# Designing a minibinder for a Burkholderiaceae Fis family transcriptional regulator

Target sequence: MNLQLAGAWLEREHVGFSDIQRFATQCRDGARSAGRESAALVLLGGRAAAFSERYEGVAVSTDVVDEFLADLRKETQVLLDASKSGDDSFLSALNAFATRIAPDLV

Starting binder: SALDEFFGQVEDPSEREFYMEAFEVLLAKAIRKGMSPEEAMKYIAKQYPPDMRKALEEFLKSEEGRRAVEALYEYLKAQQ

The predicted pose of the binder on its target:
Amino acid sequence: MNLQLAGAWLEREHVGFSDIQRFATQCRDGARSAGRESAALVLLGGRAAAFSERYEGVAVSTDVVDEFLADLRKETQVLLDASKSGDDSFLSALNAFATRIAPDLV
Amino acid sequence: SALDEFFGQVEDPSEREFYMEAFEVLLAKAIRKGMSPEEAMKYIAKQYPPDMRKALEEFLKSEEGRRAVEALYEYLKAQQ
Repeated sequence: MNLQLAGAWLEREHVGFSDIQRFATQCRDGARSAGRESAALVLLGGRAAAFSERYEGVAVSTDVVDEFLADLRKETQVLLDASKSGDDSFLSALNAFATRIAPDLV
Repeated sequence: SALDEFFGQVEDPSEREFYMEAFEVLLAKAIRKGMSPEEAMKYIAKQYPPDMRKALEEFLKSEEGRRAVEALYEYLKAQQ
């Protein structure tokens, strides 16, 4: 598991609410061996897990799910682009992402 | 298919399915970029984690791997 594969998987045509939990699980499990990308996968997985838990057992509109997926895709791409730009860019992007999602992780 | 069998070495069925789903997306993306099947195979292998990349490259160079990808390539191209 890596950022490139995570981003590709999110681009699937028919990604729905149950797929968000699948994404969270794969990111978390994959982070154990993702080296330099481990922190990014933990954060992406954590955000996806938090969304899945918030709406567990609740009727969730497709608009809410689609908006979350769009945000997740965008954030994954930002992290991937920063990773390619160098370590300083990647650390900055990681910290910015963590700061934005921190209220949602708990 | 031979591709399903390659990813069959992944113990967890959910992880196996995830990797297969990502492969299909990457192949469709390669087709939209105008890549040949051979170019697409090289492009896709780079996207996988380093610990899978060598095995995937070897599979895609094999006759079985090439036929499986070419079949999927033609199917996906017809869908675009």

All structures and binding outcomes here are computed rather than measured.

## Binder helices 2 and 3

Q: Is the Val25→Ala, Tyr48→Ser, Met52→Ile, Gln79→Arg variant predicted to be a stronger binder?

A: Yes, stronger, and it becomes the best design so far. Ala25 in helix 2 keeps valine's contacts with target Ala8 and Arg12, while loop residue 48 loses target Leu5. Positions 52 and 79 make no steady contact. No single mutation can take the credit.

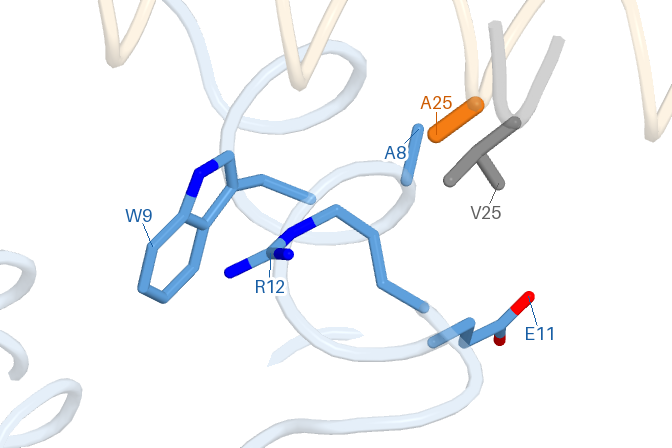
Val25→Ala near target Ala8 and Arg12, with the old side chain gray, the new one orange and target residues blue. These views use one predicted model apiece and draw its polar contacts as dashes; the text counts only contacts that most of the models share.

Q: Is the Ser14→Asp, Glu17→Gln, Gln47→Trp, Arg79→Tyr variant expected to bind more strongly than the best design so far?

A: No, more weakly, so it is set aside. In helix 3, Trp47 reaches target Lys84 but lacks glutamine's hydrogen bond to target Gln4, a possible cost. The other positions have little or no target contact.

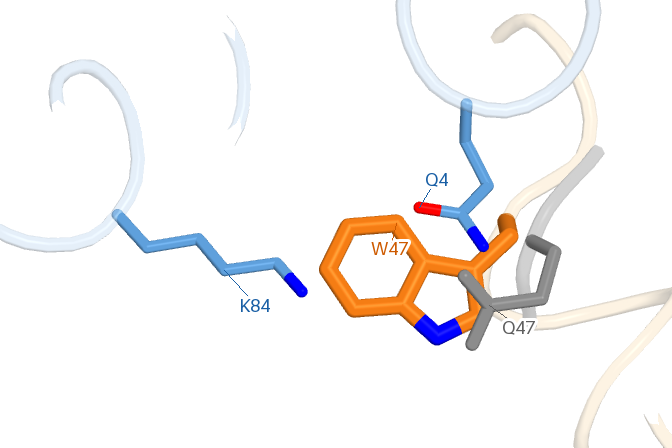
Gln47→Trp beside target Gln4 and Lys84.

Q: Is the Lys29→Gln, Leu60→Phe variant modelled as a poorer binder than the best design so far?

A: No, a better one, and both mutations are kept. Lys29 in helix 2 only grazes target Gln4 and Glu11, whereas Gln29 rests against target Ala8. Position 60 has no steady contact, making Gln29 the likelier contributor.

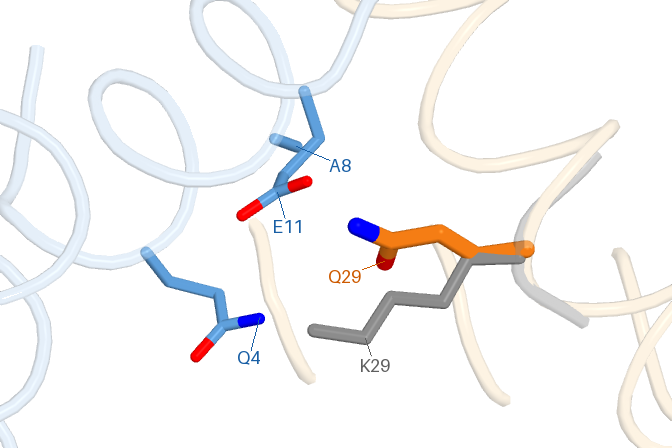
Lys29→Gln near target Gln4, Ala8 and Glu11.

## Around target Trp9 and Gln26

Q: Is the Glu21→Gln variant predicted to bind more strongly?

A: No, more weakly. This helix 2 position keeps its hydrogen bond to target Trp9, but its salt bridge to target Arg22 becomes a hydrogen bond. Although binder Glu17 picks up that arginine, the negative charge seems to matter at 21.

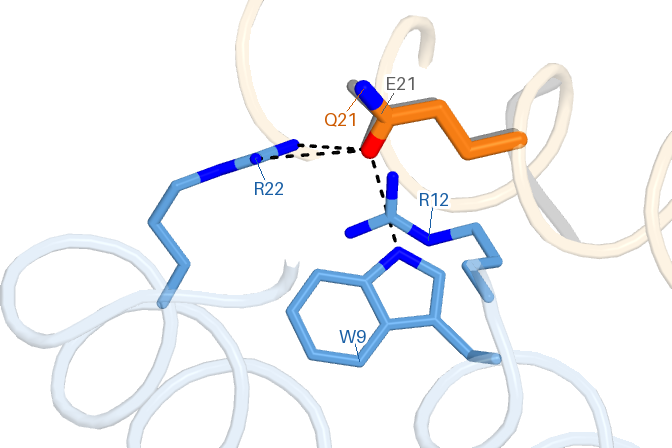
Glu21→Gln among target Trp9, Arg12 and Arg22.

Q: Is the Ser14→His, Phe18→Ser, Ala22→Asn, Ala25→Phe variant computed to be stronger than the best design so far?

A: No, far weaker. Its placement is uncertain, so its contacts are unknown. Serine plausibly cannot replace the Phe18 ring against target Met1, Trp9, Phe23 and Gln26, and larger residues at 22 and 25 may crowd the interface.

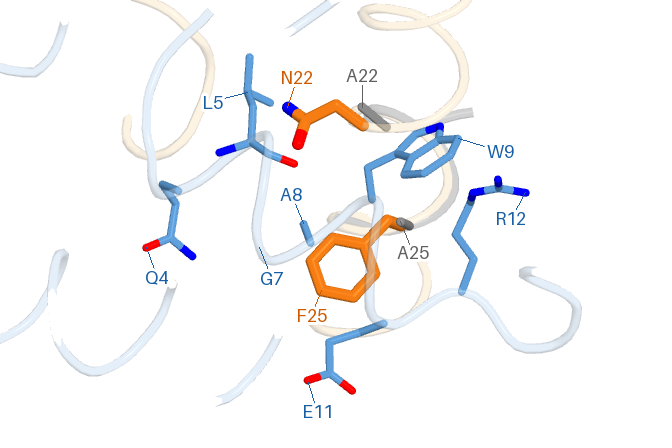
Ala25→Phe and Ala22→Asn, laid onto the earlier design's pose, near target Leu5, Ala8, Trp9 and Arg12.

Q: Is the Glu15→Asp variant expected to bind more poorly than the best design so far?

A: Yes, far more poorly. Glu15, early in helix 2, lies against target Gln26. The shorter aspartate hydrogen-bonds to it but sits near target Asp29, suggesting charge repulsion. Binder Tyr19 also loses its hydrogen bond to the backbone of target Met1.

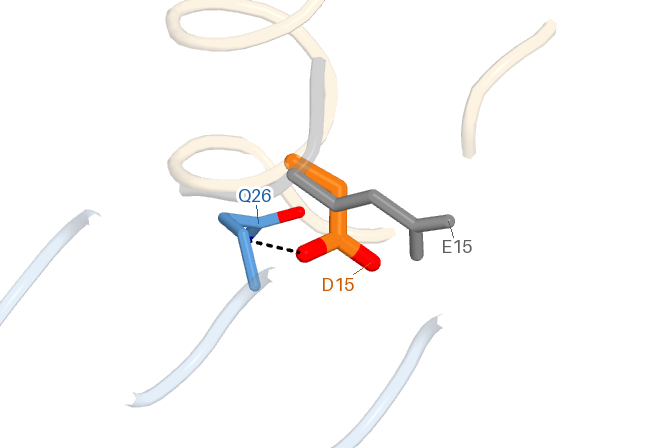
Glu15→Asp beside target Gln26.

Q: Is the Glu15→Arg variant a stronger binder in the predictions?

A: No, it binds about as well, so Glu15 stays. Arginine keeps the contact with target Gln26 and adds a salt bridge to target Asp29. The contacts do not explain why this brings no gain.

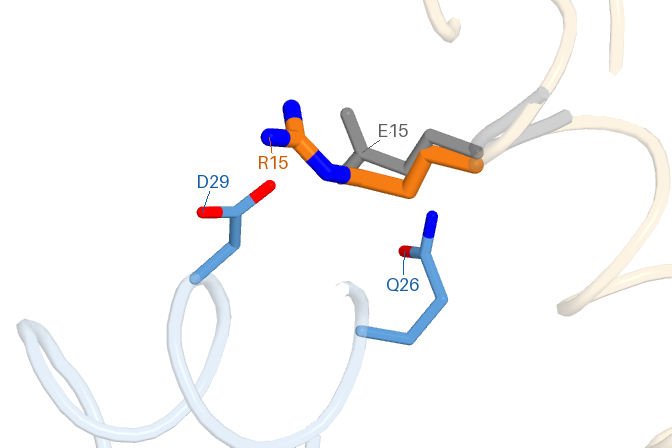
Glu15→Arg with target Gln26 and Asp29.

## From target Met1 to Arg12

Q: Is the Ser48→Tyr variant predicted to be stronger than the best design so far?

A: Yes, stronger, and the restored tyrosine is carried forward. Serine merely brushes target Asn2, while the ring covers hydrophobic target Leu5. Binder Gln29 and Tyr43 also gain hydrogen bonds to target Gln4, and together these gains apparently outweigh losses elsewhere.

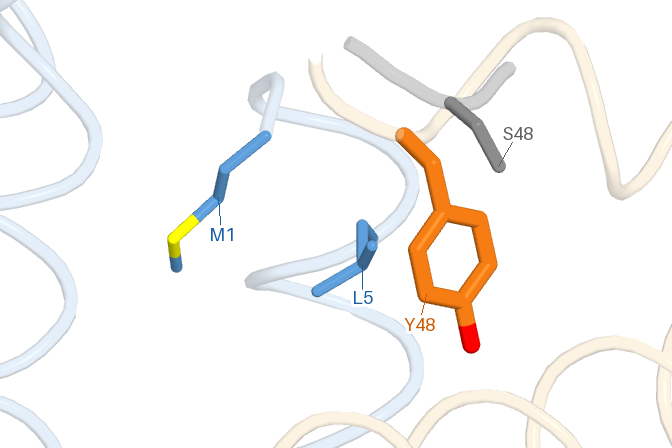
Ser48→Tyr near target Met1 and Leu5, with the old binder laid onto the new pose.

Q: Is the Ala25→Val, Gln29→Lys, Tyr48→Phe, Pro49→Ser variant modelled as poorer than the best design so far?

A: Yes, much poorer. Val25 and Phe48 keep their predecessors' partners, but position 29 loses target Gln4 and Ala8, and loop position 49 loses target Met1. Those losses are plausible causes, though neither is isolated here.

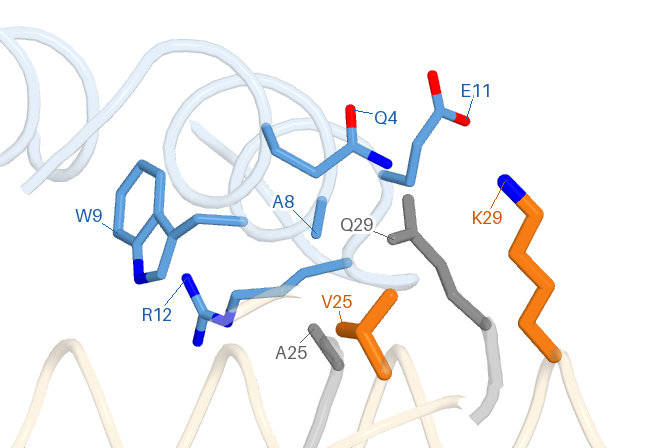
Ala25→Val and Gln29→Lys near target Gln4, Ala8 and Arg12.

Q: Is the Glu15→Arg, Glu21→Met, Ala25→Gly, Gln47→Ile variant expected to be a stronger binder?

A: No, a far weaker one. Uncharged Met21 gives up the salt bridges to target Arg12 and Arg22, Ile47 retains only a backbone hydrogen bond to target Asn2, and Gly25 scarcely reaches the target. Any of these could contribute.

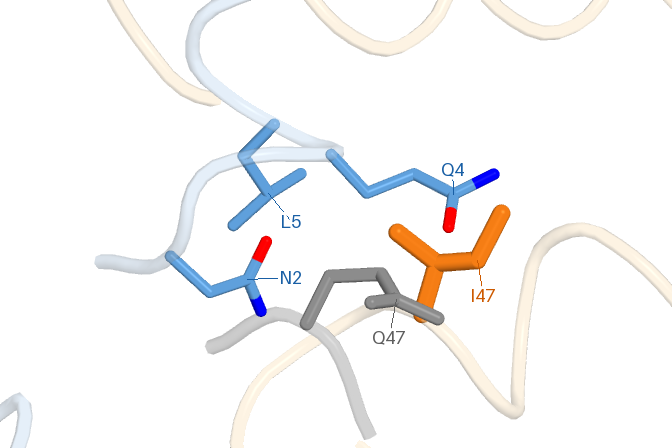
Gln47→Ile beside target Asn2, Gln4 and Leu5.

Q: Is the Ala25→Gly variant computed to bind more strongly than the best design so far?

A: No, far more weakly. Removing alanine's methyl group nearly erases its contact with target Ala8 and Arg12. Glycine's flexibility may also destabilize helix 2.

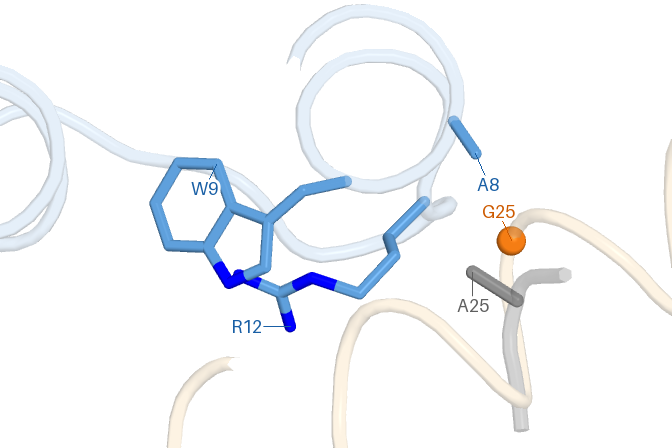
Ala25→Gly opposite target Ala8, Trp9 and Arg12.

Q: Is the Glu21→Gln, Ala22→Phe variant predicted to be poorer than the best design so far?

A: Yes, far poorer, with no reliable placement. Gln21 was already unfavorable alone, and a bulky ring probably fits badly where little Ala22 meets target Leu5.

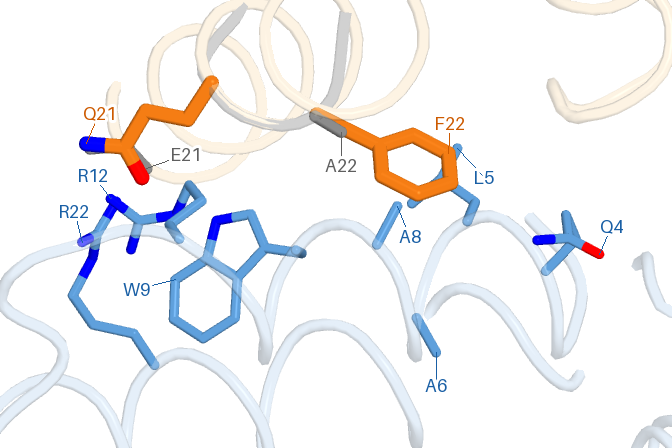
Glu21→Gln and Ala22→Phe, laid onto the earlier design's pose, near target Leu5, Trp9, Arg12 and Arg22.

Q: Is the Phe18→Val, Ala25→Val, Gln29→Lys, Pro49→Asp variant modelled as a stronger binder?

A: No, a much weaker one, and its position on the target is unresolved. Valine probably cannot span target Met1, Leu5, Trp9 and Gln26 as Phe18 does, but the other mutations may share the blame.

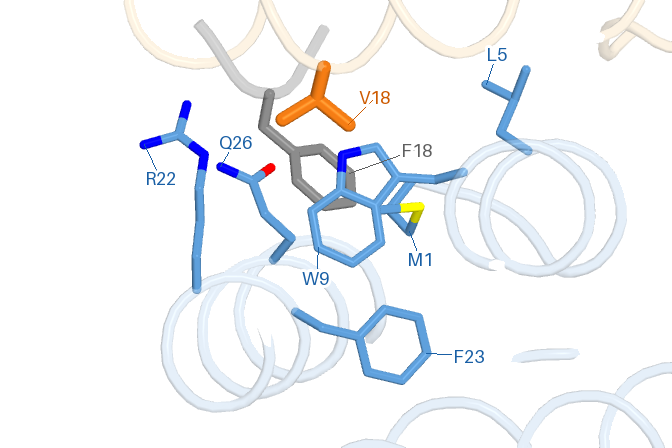
Phe18→Val among target Met1, Leu5, Trp9, Phe23 and Gln26.

Q: Is the Phe18→Tyr, Ala25→Lys variant expected to be stronger than the best design so far?

A: No, far weaker. Without a dependable structure, the reasons are tentative: tyrosine may bury a hydroxyl among target Met1, Leu5 and Trp9, while lysine would bring bulk and positive charge toward target Arg12.

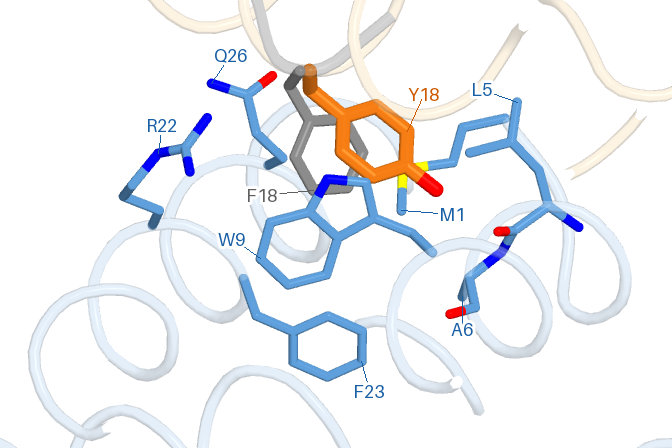
Phe18→Tyr, laid onto the earlier design's pose, near target Met1, Leu5, Trp9 and Phe23.

Q: Is the Ala25→Asn, Gln47→His variant computed to bind more poorly than the best design so far?

A: Yes, far more poorly. Asn25 gains a hydrogen bond to the backbone of target Ala8, but His47 lacks glutamine's bonds to target Asn2, and binder Glu21 loses its salt bridge to target Arg12. The new contacts seem not to repay those lost.

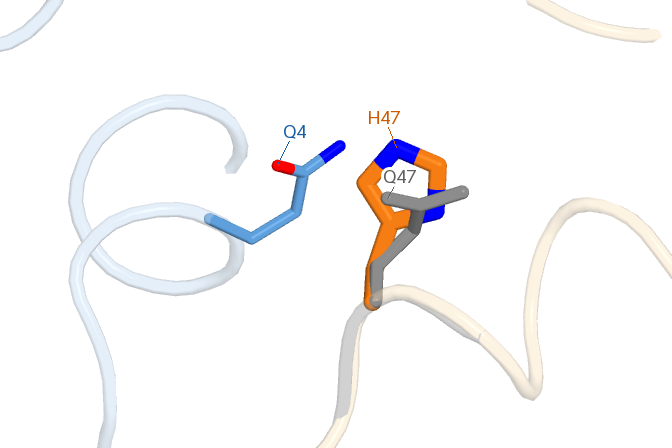
Gln47→His beside target Gln4, with the old binder laid onto the new pose.

## Along the binding face of helix 2

Q: Is the Glu15→Arg variant, now with Tyr48 present, predicted to be a stronger binder?

A: Yes, stronger, and Arg15 is kept. Glutamate hardly meets target Gln26, whereas arginine pairs with target Asp29. Binder Glu17 also gains a salt bridge to target Arg22, and binder Phe18 reaches target Phe23. This mutation was neutral alongside Ser48, so its value appears to depend on the rest of the interface.

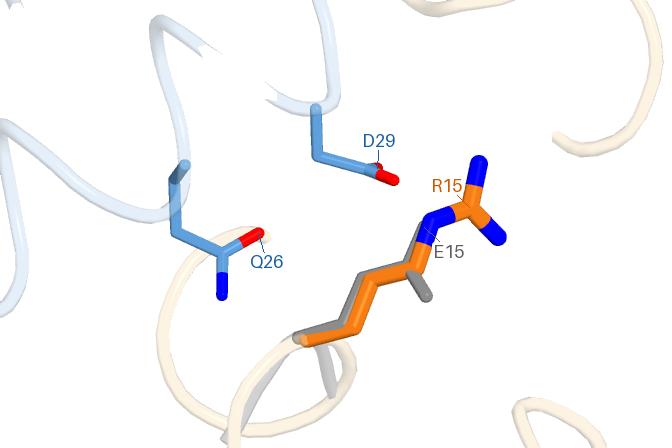
Glu15→Arg near target Gln26 and Asp29.

Q: Is the Ala22→Val variant modelled as stronger than the best design so far?

A: No, far weaker. Position 22 shifts from target Leu5 to Trp9, binder Phe18 loses target Leu5 and Phe23, and binder Arg15 loses its salt bridge. Even modest extra bulk here seems to unseat the helix.

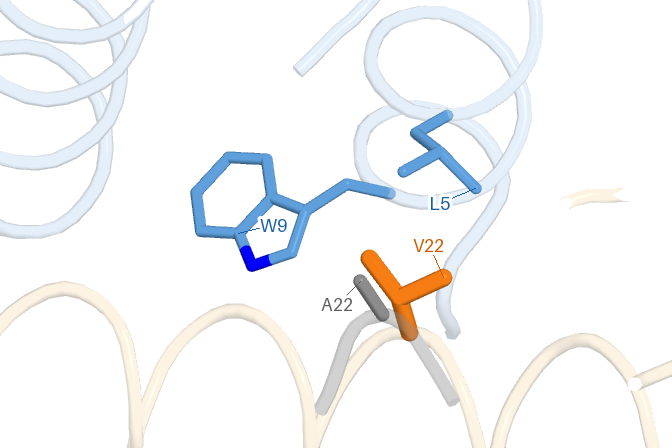
Ala22→Val beside target Leu5 and Trp9.

Q: Is the Gln29→Lys variant expected to be poorer than the best design so far?

A: Yes, much poorer. Glutamine's hydrogen bond to target Gln4 disappears, and lysine finds no lasting partner. The distant salt bridge from binder Arg15 also goes, suggesting that Gln29 helps position the whole helix.

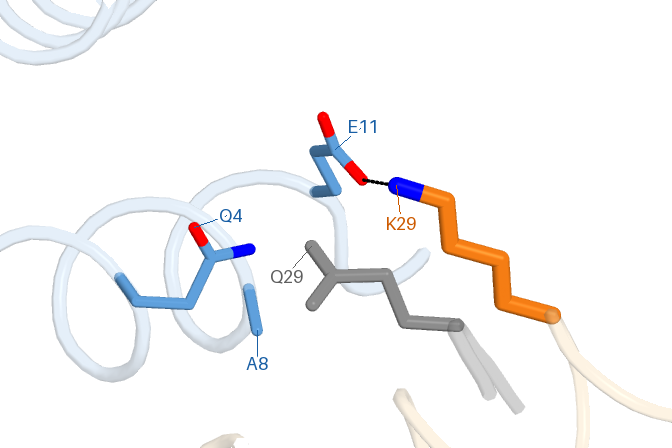
Gln29→Lys near target Gln4, Ala8 and Glu11.

Q: Is the Arg15→Glu, Tyr19→Asn, Tyr48→Phe, Phe59→Leu variant predicted to bind more strongly?

A: No, far more weakly. Glu15 forfeits the salt bridge to target Asp29, and small, polar Asn19 loses tyrosine's contacts with target Met1 and Leu5. Both probably matter, since Phe48 still meets target Leu5 and position 59 makes no steady contact.

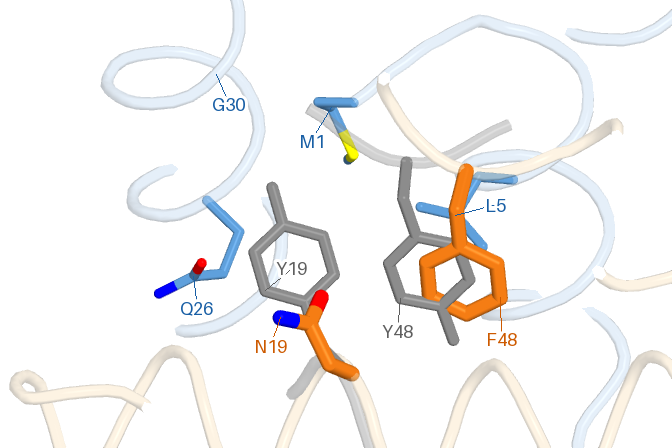
Tyr19→Asn and Tyr48→Phe with target Met1, Leu5, Gln26 and Gly30.

## The whole interface

The best design overall carries Glu15→Arg, Val25→Ala, Lys29→Gln, Met52→Ile, Leu60→Phe and Gln79→Arg. It is predicted to bind far better than the start, with a confidently modelled interface.

Final sequence: SALDEFFGQVEDPSRREFYMEAFEALLAQAIRKGMSPEEAMKYIAKQYPPDIRKALEEFFKSEEGRRAVEALYEYLKARQ

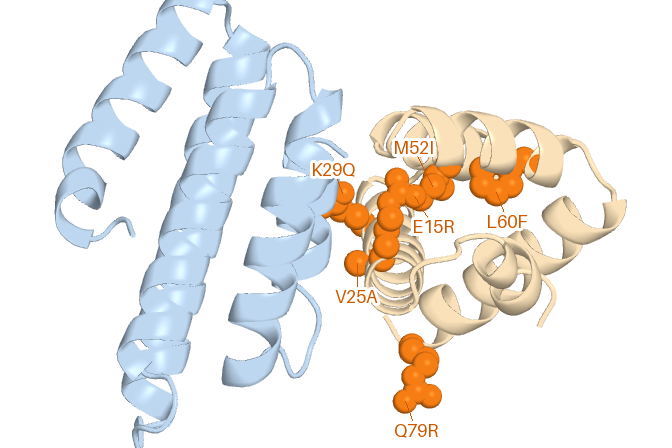
The final complex, with the target pale blue, the binder pale orange and side chains that differ from the start as orange spheres.

The predictions favor a hydrophobic center, with binder Phe18 against target Met1, Leu5, Trp9 and Phe23, and binder Tyr19, Leu26, Tyr48 and Pro49 around target Met1 and Leu5. Of these, only Tyr48 was tested alone. At binder positions 22 and 25 they favor alanine, which appears to make contact without crowding.

Around that center they favor matched polar partners: binder Glu21 for target Arg12 and Arg22, binder Gln29 and Gln47 for target Gln4 and Asn2, and, with Tyr48 present, binder Arg15 for target Asp29.

They disfavor aspartate at 15, losing the charge at 21, enlarging 22, glycine at 25 and lysine at 29. Replacing Phe18, Tyr19 or Gln47, or putting a large side chain at 25, also looks unfavorable, though that evidence comes only from combined mutations.